# Tuning a nanobody against an actinomycete A/B barrel protein

The target is a stress-response A/B barrel domain-containing protein from Actinomycetes, possibly a single domain of it. The site is mostly helical and is formed by two separate stretches of the chain.

Target sequence: MIVHTLIYRFPETTRAEDLDAFFAAARELVVSTGLMTGFDVKPHLMLPADERARGMTAAYIVQFACDDLEALAKFSELPAVFDFITDWKERLGFEAAYANHEQLDLTPASYCTLPGDDPRTPSRTSRSDGAPGPTSRVESQ

Starting nanobody (VHH): QVQLVESGGGLVQVGGSLRLSCVVSGSVSISLRTGWYRQAPGKRREMVADIRTSGRIDYAGSVKGRFTISRDNAKKTSYLQMNNVKPEDTGVYYCRLLYSGAYWGQGTQVTVSS

Computed backbone of the complex, before any changes:
Amino acid sequence: MIVHTLIYRFPETTRAEDLDAFFAAARELVVSTGLMTGFDVKPHLMLPADERARGMTAAYIVQFACDDLEALAKFSELPAVFDFITDWKERLGFEAAYANHEQLDLTPASYCTLPGDDPRTPSRTSRSDGAPGPTSRVESQ
Amino acid sequence: QVQLVESGGGLVQVGGSLRLSCVVSGSVSISLRTGWYRQAPGKRREMVADIRTSGRIDYAGSVKGRFTISRDNAKKTSYLQMNNVKPEDTGVYYCRLLYSGAYWGQGTQVTVSS
Repeated sequence: MIVHTLIYRFPETTRAEDLDAFFAAARELVVSTGLMTGFDVKPHLMLPADERARGMTAAYIVQFACDDLEALAKFSELPAVFDFITDWKERLGFEAAYANHEQLDLTPASYCTLPGDDPRTPSRTSRSDGAPGPTSRVESQ
Repeated sequence: QVQLVESGGGLVQVGGSLRLSCVVSGSVSISLRTGWYRQAPGKRREMVADIRTSGRIDYAGSVKGRFTISRDNAKKTSYLQMNNVKPEDTGVYYCRLLYSGAYWGQGTQVTVSS
């Protein structure tokens, strides 16, 4: 399973209803393609340590998933996706970073100490055709 | 799979009003970039009105203040309200949606008579 993760930072002046409209439109786009198997968005959980962070803190994280890199590449090349990113970035002025990755395994390694109870072995996905990850089409305007 | 069907064209007197509709069917979002274009005889197809995915609306200068584009998400329908029409508004009006490429309706004829 391949996951596309985005993290967003919005200008402090961004209205809550504009954020709601943005993520609702994003969800509708992703789901309507039929190329993705899931979509979720969560806000950043604030900590006092954020004031001491040496880097940027994001405001929201989005993830959506698909079966393989071929599906993600196809999604990334839709003109509608390019339009969505361009138009909403123009309206809201957000910054975003993304990564395409295999599904993370957050299960503690030492938790599986019982003999014969856990068939799980760390492994790579078996589905790889050597295709590069999806690319942004921003420069193609 | 994705289909656009325009309706509402016809004969209208100068200074009159007409409302065009475009129903979008298929597995696509109506929140995609949609627009109205027109083609007069012997001329190139030109943009009339456009709604961006973010909701930004742009009009051709020749129709600004007279035409209004809108959409109804529940009905998956785009509208072009044409007010104070002029003879130069005569032509075939096309609905356009951008998804995996440009999708066009078959067009609806608008004829402005004096």

None of these binders has been made or assayed, so structures and binding effects alike are predictions. Numbering runs sequentially along each chain and follows no antibody scheme. Each step makes a replacement in the best design so far, the current lead, and is compared with it.

## CDR2 and the acidic helix face

Step 1, Arg56→Asn, seems to hurt predicted binding. The binder's Arg56 forms a salt bridge with target Glu90, while the variant cannot be placed reliably. Asparagine is shorter and neutral, so losing the charge pair is the likely cost.

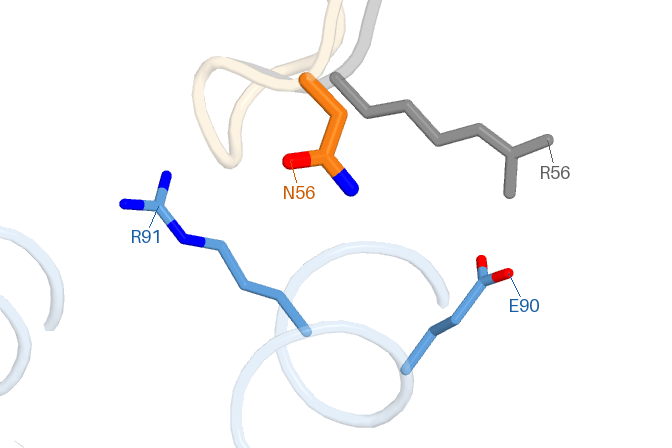
Arg56→Asn near target Glu90 and Arg91, with the old side chain gray, the new one orange and target residues blue. Throughout, dashed lines are the polar contacts of just the one model drawn; some don't hold up in repeat predictions, and the text doesn't count them.

Step 2 is Arg52→Leu, and the modelled hold on the target is looser. The binder's Arg52 lies against target Asp87 and pairs with the charges of Asp87 and Glu90. The variant has no dependable bound structure, plausibly because leucine offers those carboxylates no polar partner. The starting design remains the current lead.

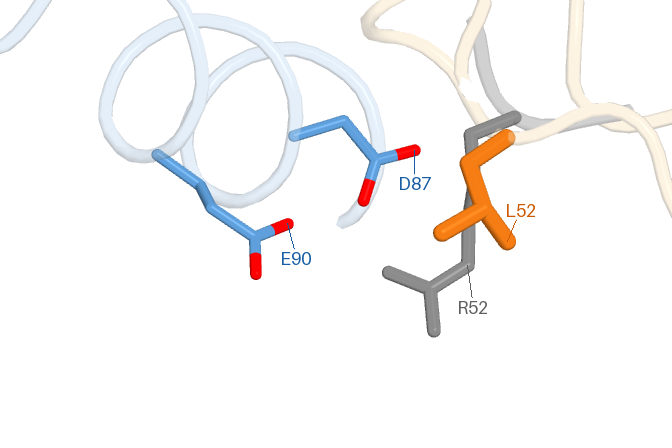
Arg52→Leu, overlaid on the earlier design's pose, with target Asp87 and Glu90.

## The CDR3 rim

In step 3, the Ser100→Asp variant is predicted to be the stronger binder and becomes the current lead. Either side chain only grazes target Leu78 and Pro79, but the binder's neighboring Tyr99 now rests on Leu78. The benefit may therefore be indirect, through the way CDR3 sits.

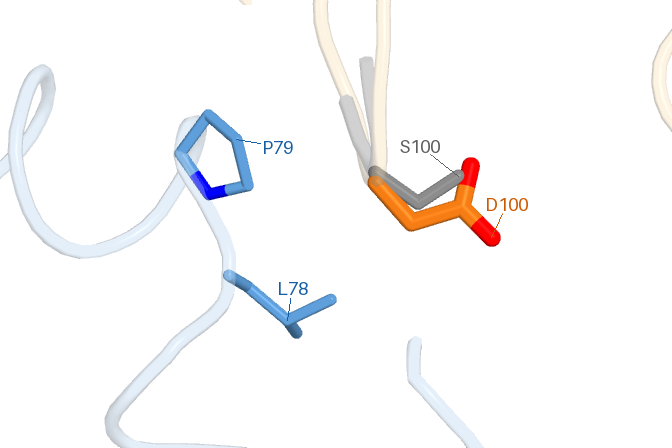
Ser100→Asp beside target Leu78 and Pro79.

In step 4, Asp100→Arg loses heavily on computed affinity, so Asp100 stays. A glancing contact with target Leu78 and Pro79 gives way to an uncertain binding mode. The rim may prefer a small or negative side chain, though the contacts do not explain so large a drop.

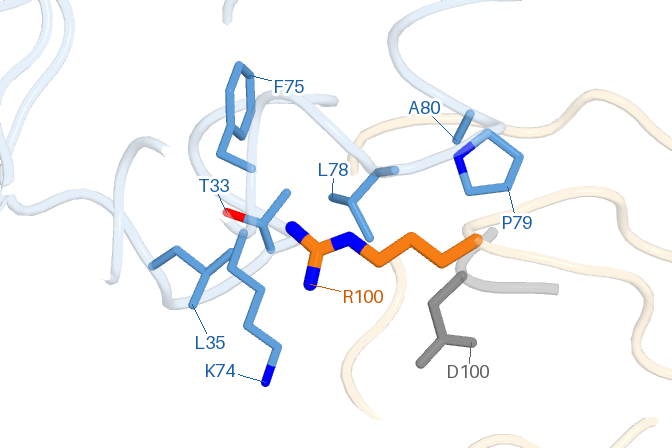
Asp100→Arg, overlaid on the earlier pose, with target residues including Lys74, Leu78 and Pro79.

## Serines in CDR2 and CDR1

Step 5, Ser54→Ile, is modelled as strongly unfavorable. The binder's Ser54 nestles against target Asp87, Trp88 and Arg91, with a backbone hydrogen bond to Arg91. No convincing complex emerges with isoleucine, whose branched, nonpolar bulk probably fits this spot poorly.

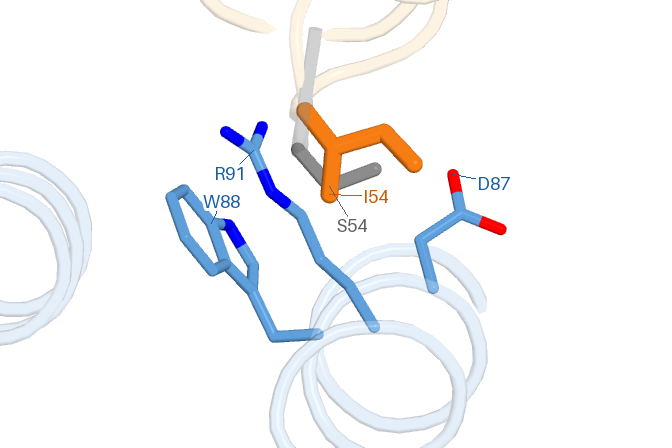
Ser54→Ile among target Asp87, Trp88 and Arg91.

Step 6, Ser29→Glu, appears to hurt predicted binding badly. In CDR1, Ser29 touches target Glu28 and hydrogen-bonds to it. The variant's placement is unresolved, but swapping a hydroxyl donor for a carboxylate would likely put like charges together.

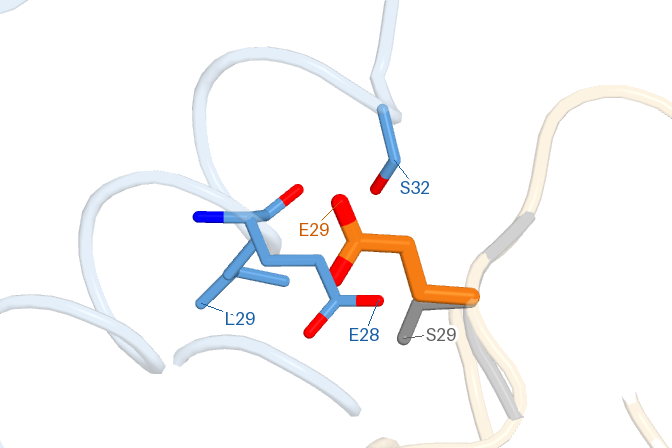
Ser29→Glu, overlaid on the earlier pose, with target Glu28, Leu29 and Ser32.

Step 7 is Ser29→Asp, and the expected hold is much looser. Again there is no trustworthy pose. Shortening the acid does not help, which fits a need to donate a hydrogen bond to target Glu28. The current lead keeps both serines.

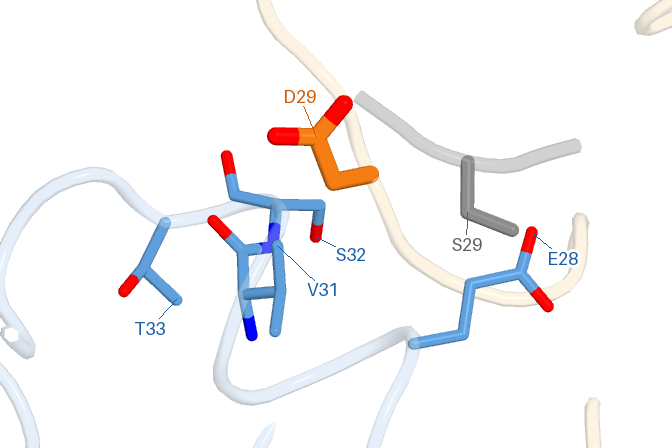
Ser29→Asp, overlaid on the earlier pose, with target Glu28, Val31, Ser32 and Thr33.

## Where CDR3 meets CDR1

In step 8, the Tyr99→Leu variant is computed to be the stronger binder and takes over as the current lead. The binder's Tyr99 lies against target Thr33 and Leu78. Leucine sits on Ser32 and Thr33 instead and keeps the backbone-to-backbone hydrogen bond with target Ala80.

CDR1 gains too: its Val28 meets target Ser32, its Ser29 makes a backbone hydrogen bond to that residue, and its Leu32 reaches target Leu29. The smaller side chain may let CDR1 settle closer, outweighing the packing lost between binder Ser54 and target Arg91.

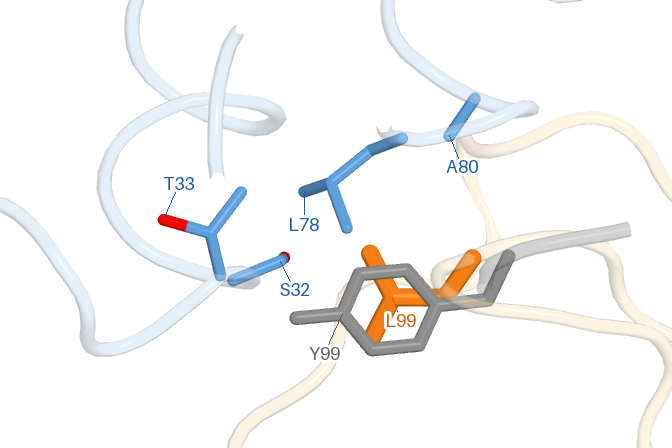
Tyr99→Leu with target Ser32, Thr33, Leu78 and Ala80.

In step 9, Ser29→Arg loses by a wide margin on predicted affinity. The binder's serine now hydrogen-bonds to target Glu28 and Ser32, whereas the variant finds no reliable position. Arginine could in principle pair with Glu28, so poor results with either charge suggest that this position wants something small and neutral.

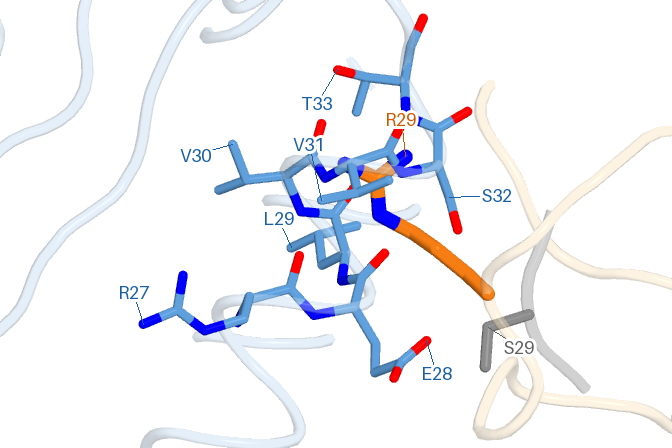
Ser29→Arg, overlaid on the earlier pose, along target Arg27 through Thr33.

## Back to the acidic helix face

Step 10, Arg33→Pro in CDR1, is predicted to be highly unfavorable. Arg33 leans on target Asp83 and forms a salt bridge with it. Proline still touches Asp83 but cannot pair with its charge, and the binder's Leu98 loses its packing there too. Proline may also strain the backbone.

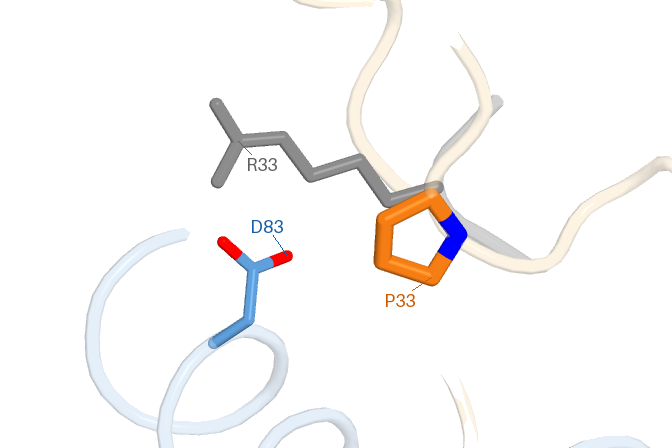
Arg33→Pro beside target Asp83.

Step 11, Ser54→Arg, seems to damage modelled binding severely. In the current lead, Ser54 contacts target Trp88 and retains its backbone hydrogen bond to Arg91, while the variant's binding mode is unclear. Together with the isoleucine result, this points to limited room, even with an acidic residue nearby.

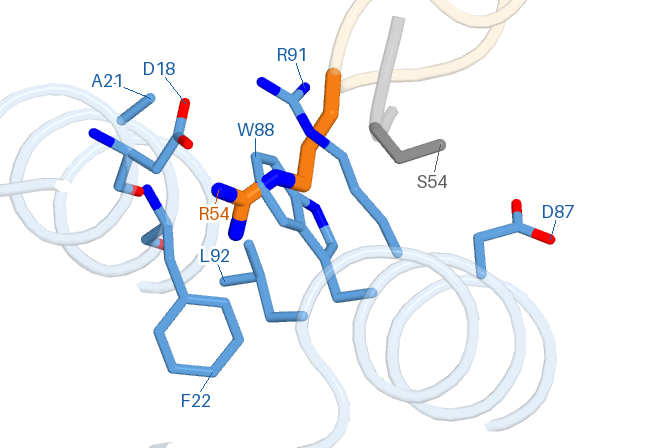
Ser54→Arg, overlaid on the earlier pose, with target residues including Asp87, Trp88 and Arg91.

Step 12 is Thr53→Ser in CDR2, and the predicted hold is tighter, making this the current lead. Serine preserves threonine's packing on target Phe84 and its hydrogen bond to Trp88, and adds a backbone hydrogen bond to Asp87. Dropping the methyl while keeping the hydroxyl perhaps lets the loop fit the helix more closely.

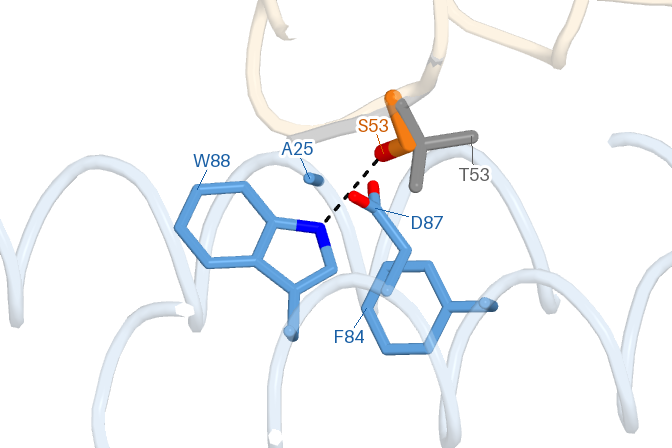
Thr53→Ser with target Ala25, Phe84, Asp87 and Trp88.

## Around target Ser32 and Thr33

In step 13, the Leu99→Trp variant is expected to be the weaker binder. The current lead's Leu99 rests on target Thr33, while tryptophan spreads over Leu29, Ser32, Thr33 and Ala80 and keeps the backbone bond. Binder Leu32 gains contact with target Ala80, and target Asp87 gains a salt bridge from Arg52 and packing from Ser54.

However, binder Val28 loses its packing on target Ser32, Ser29 loses its backbone bond there, and Leu32 leaves target Leu29. The large ring seems to win its contacts at CDR1's expense.

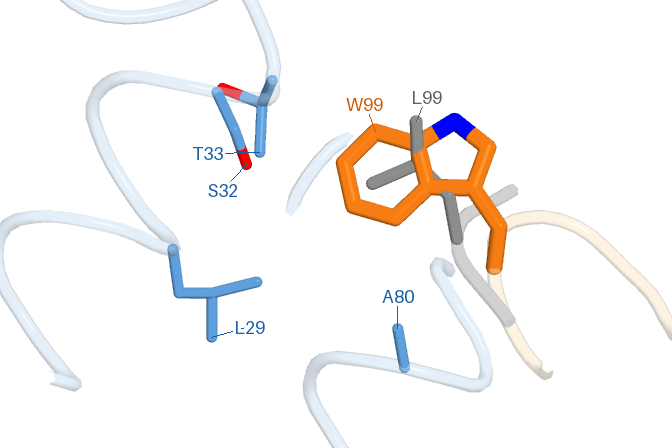
Leu99→Trp with target Leu29, Ser32, Thr33 and Ala80.

In step 14, Ser27→Gly wins on computed affinity and is carried forward. This CDR1 position only skims target Val31 and Ser32 before and after, so the contacts do not explain the gain. Glycine's backbone freedom is one possibility.

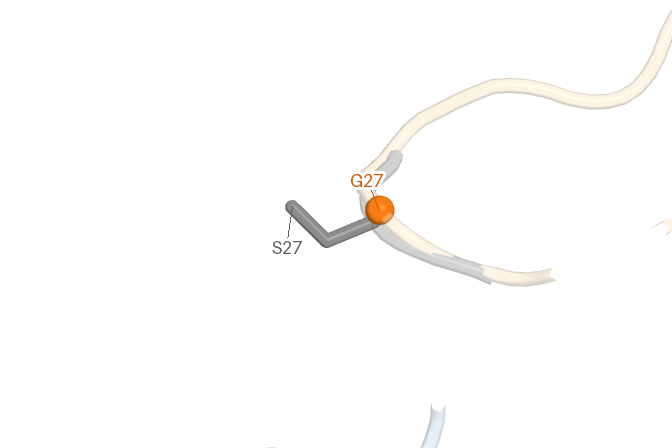
Ser27→Gly, with no target residue close enough to be drawn.

Step 15, Leu99→Ser, is modelled as very unfavorable. The backbone bond to target Ala80 survives, but packing on Thr33 disappears, as do binder Val28's packing and Ser29's backbone bond at target Ser32. Serine is probably too small and polar to support this junction.

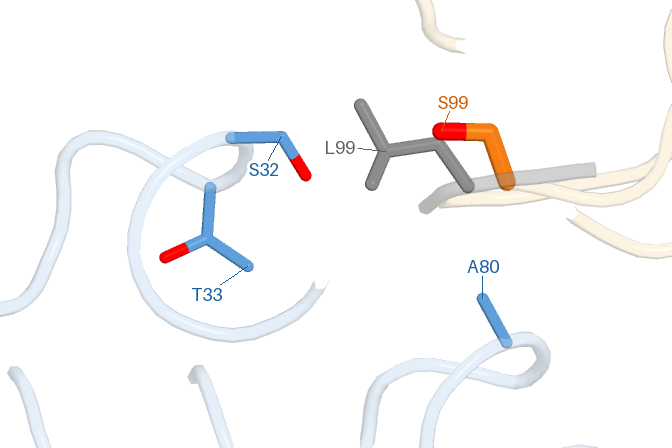
Leu99→Ser with target Ser32, Thr33 and Ala80.

Step 16, Leu99→Ile, appears to hurt predicted binding greatly. Leucine engages target Thr33 and Ala80, yet its isomer yields no credible complex. Size and hydrophobicity hardly change, so branching next to the backbone is the likely problem.

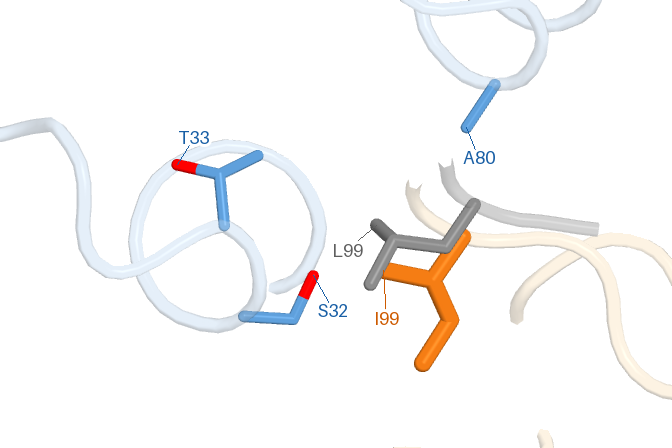
Leu99→Ile with target Ser32, Thr33 and Ala80.

## The whole interface

The best design overall is Ser27→Gly + Thr53→Ser + Tyr99→Leu + Ser100→Asp. It is predicted to bind far better than the start, with a confidently modelled interface.

Final sequence: QVQLVESGGGLVQVGGSLRLSCVVSGGVSISLRTGWYRQAPGKRREMVADIRSSGRIDYAGSVKGRFTISRDNAKKTSYLQMNNVKPEDTGVYYCRLLLDGAYWGQGTQVTVSS

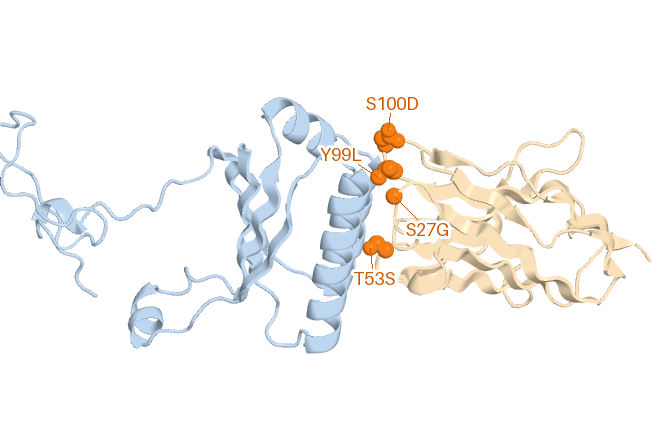
The final complex, with the target pale blue, the binder pale orange and side chains that differ from the start as orange spheres.

The predictions favor positive charge facing the acidic helix: binder Arg33 and Arg52 at target Asp83, and Arg56 at Glu90. They also favor small hydroxyl side chains at close approaches: binder Ser29 at target Glu28, and Ser53 and Ser54 around Asp87 and Trp88.

In CDR3, leucine is the best residue tried at position 99, covering target Thr33 while apparently leaving room for CDR1. At the binder's edges, Gly27 and Asp100 are preferred, for less certain reasons.

The predictions argue against removing the arginines at 33, 52 and 56, putting bulk or charge at 29 or 54, placing arginine at 100, or making 99 aromatic, tiny or beta-branched.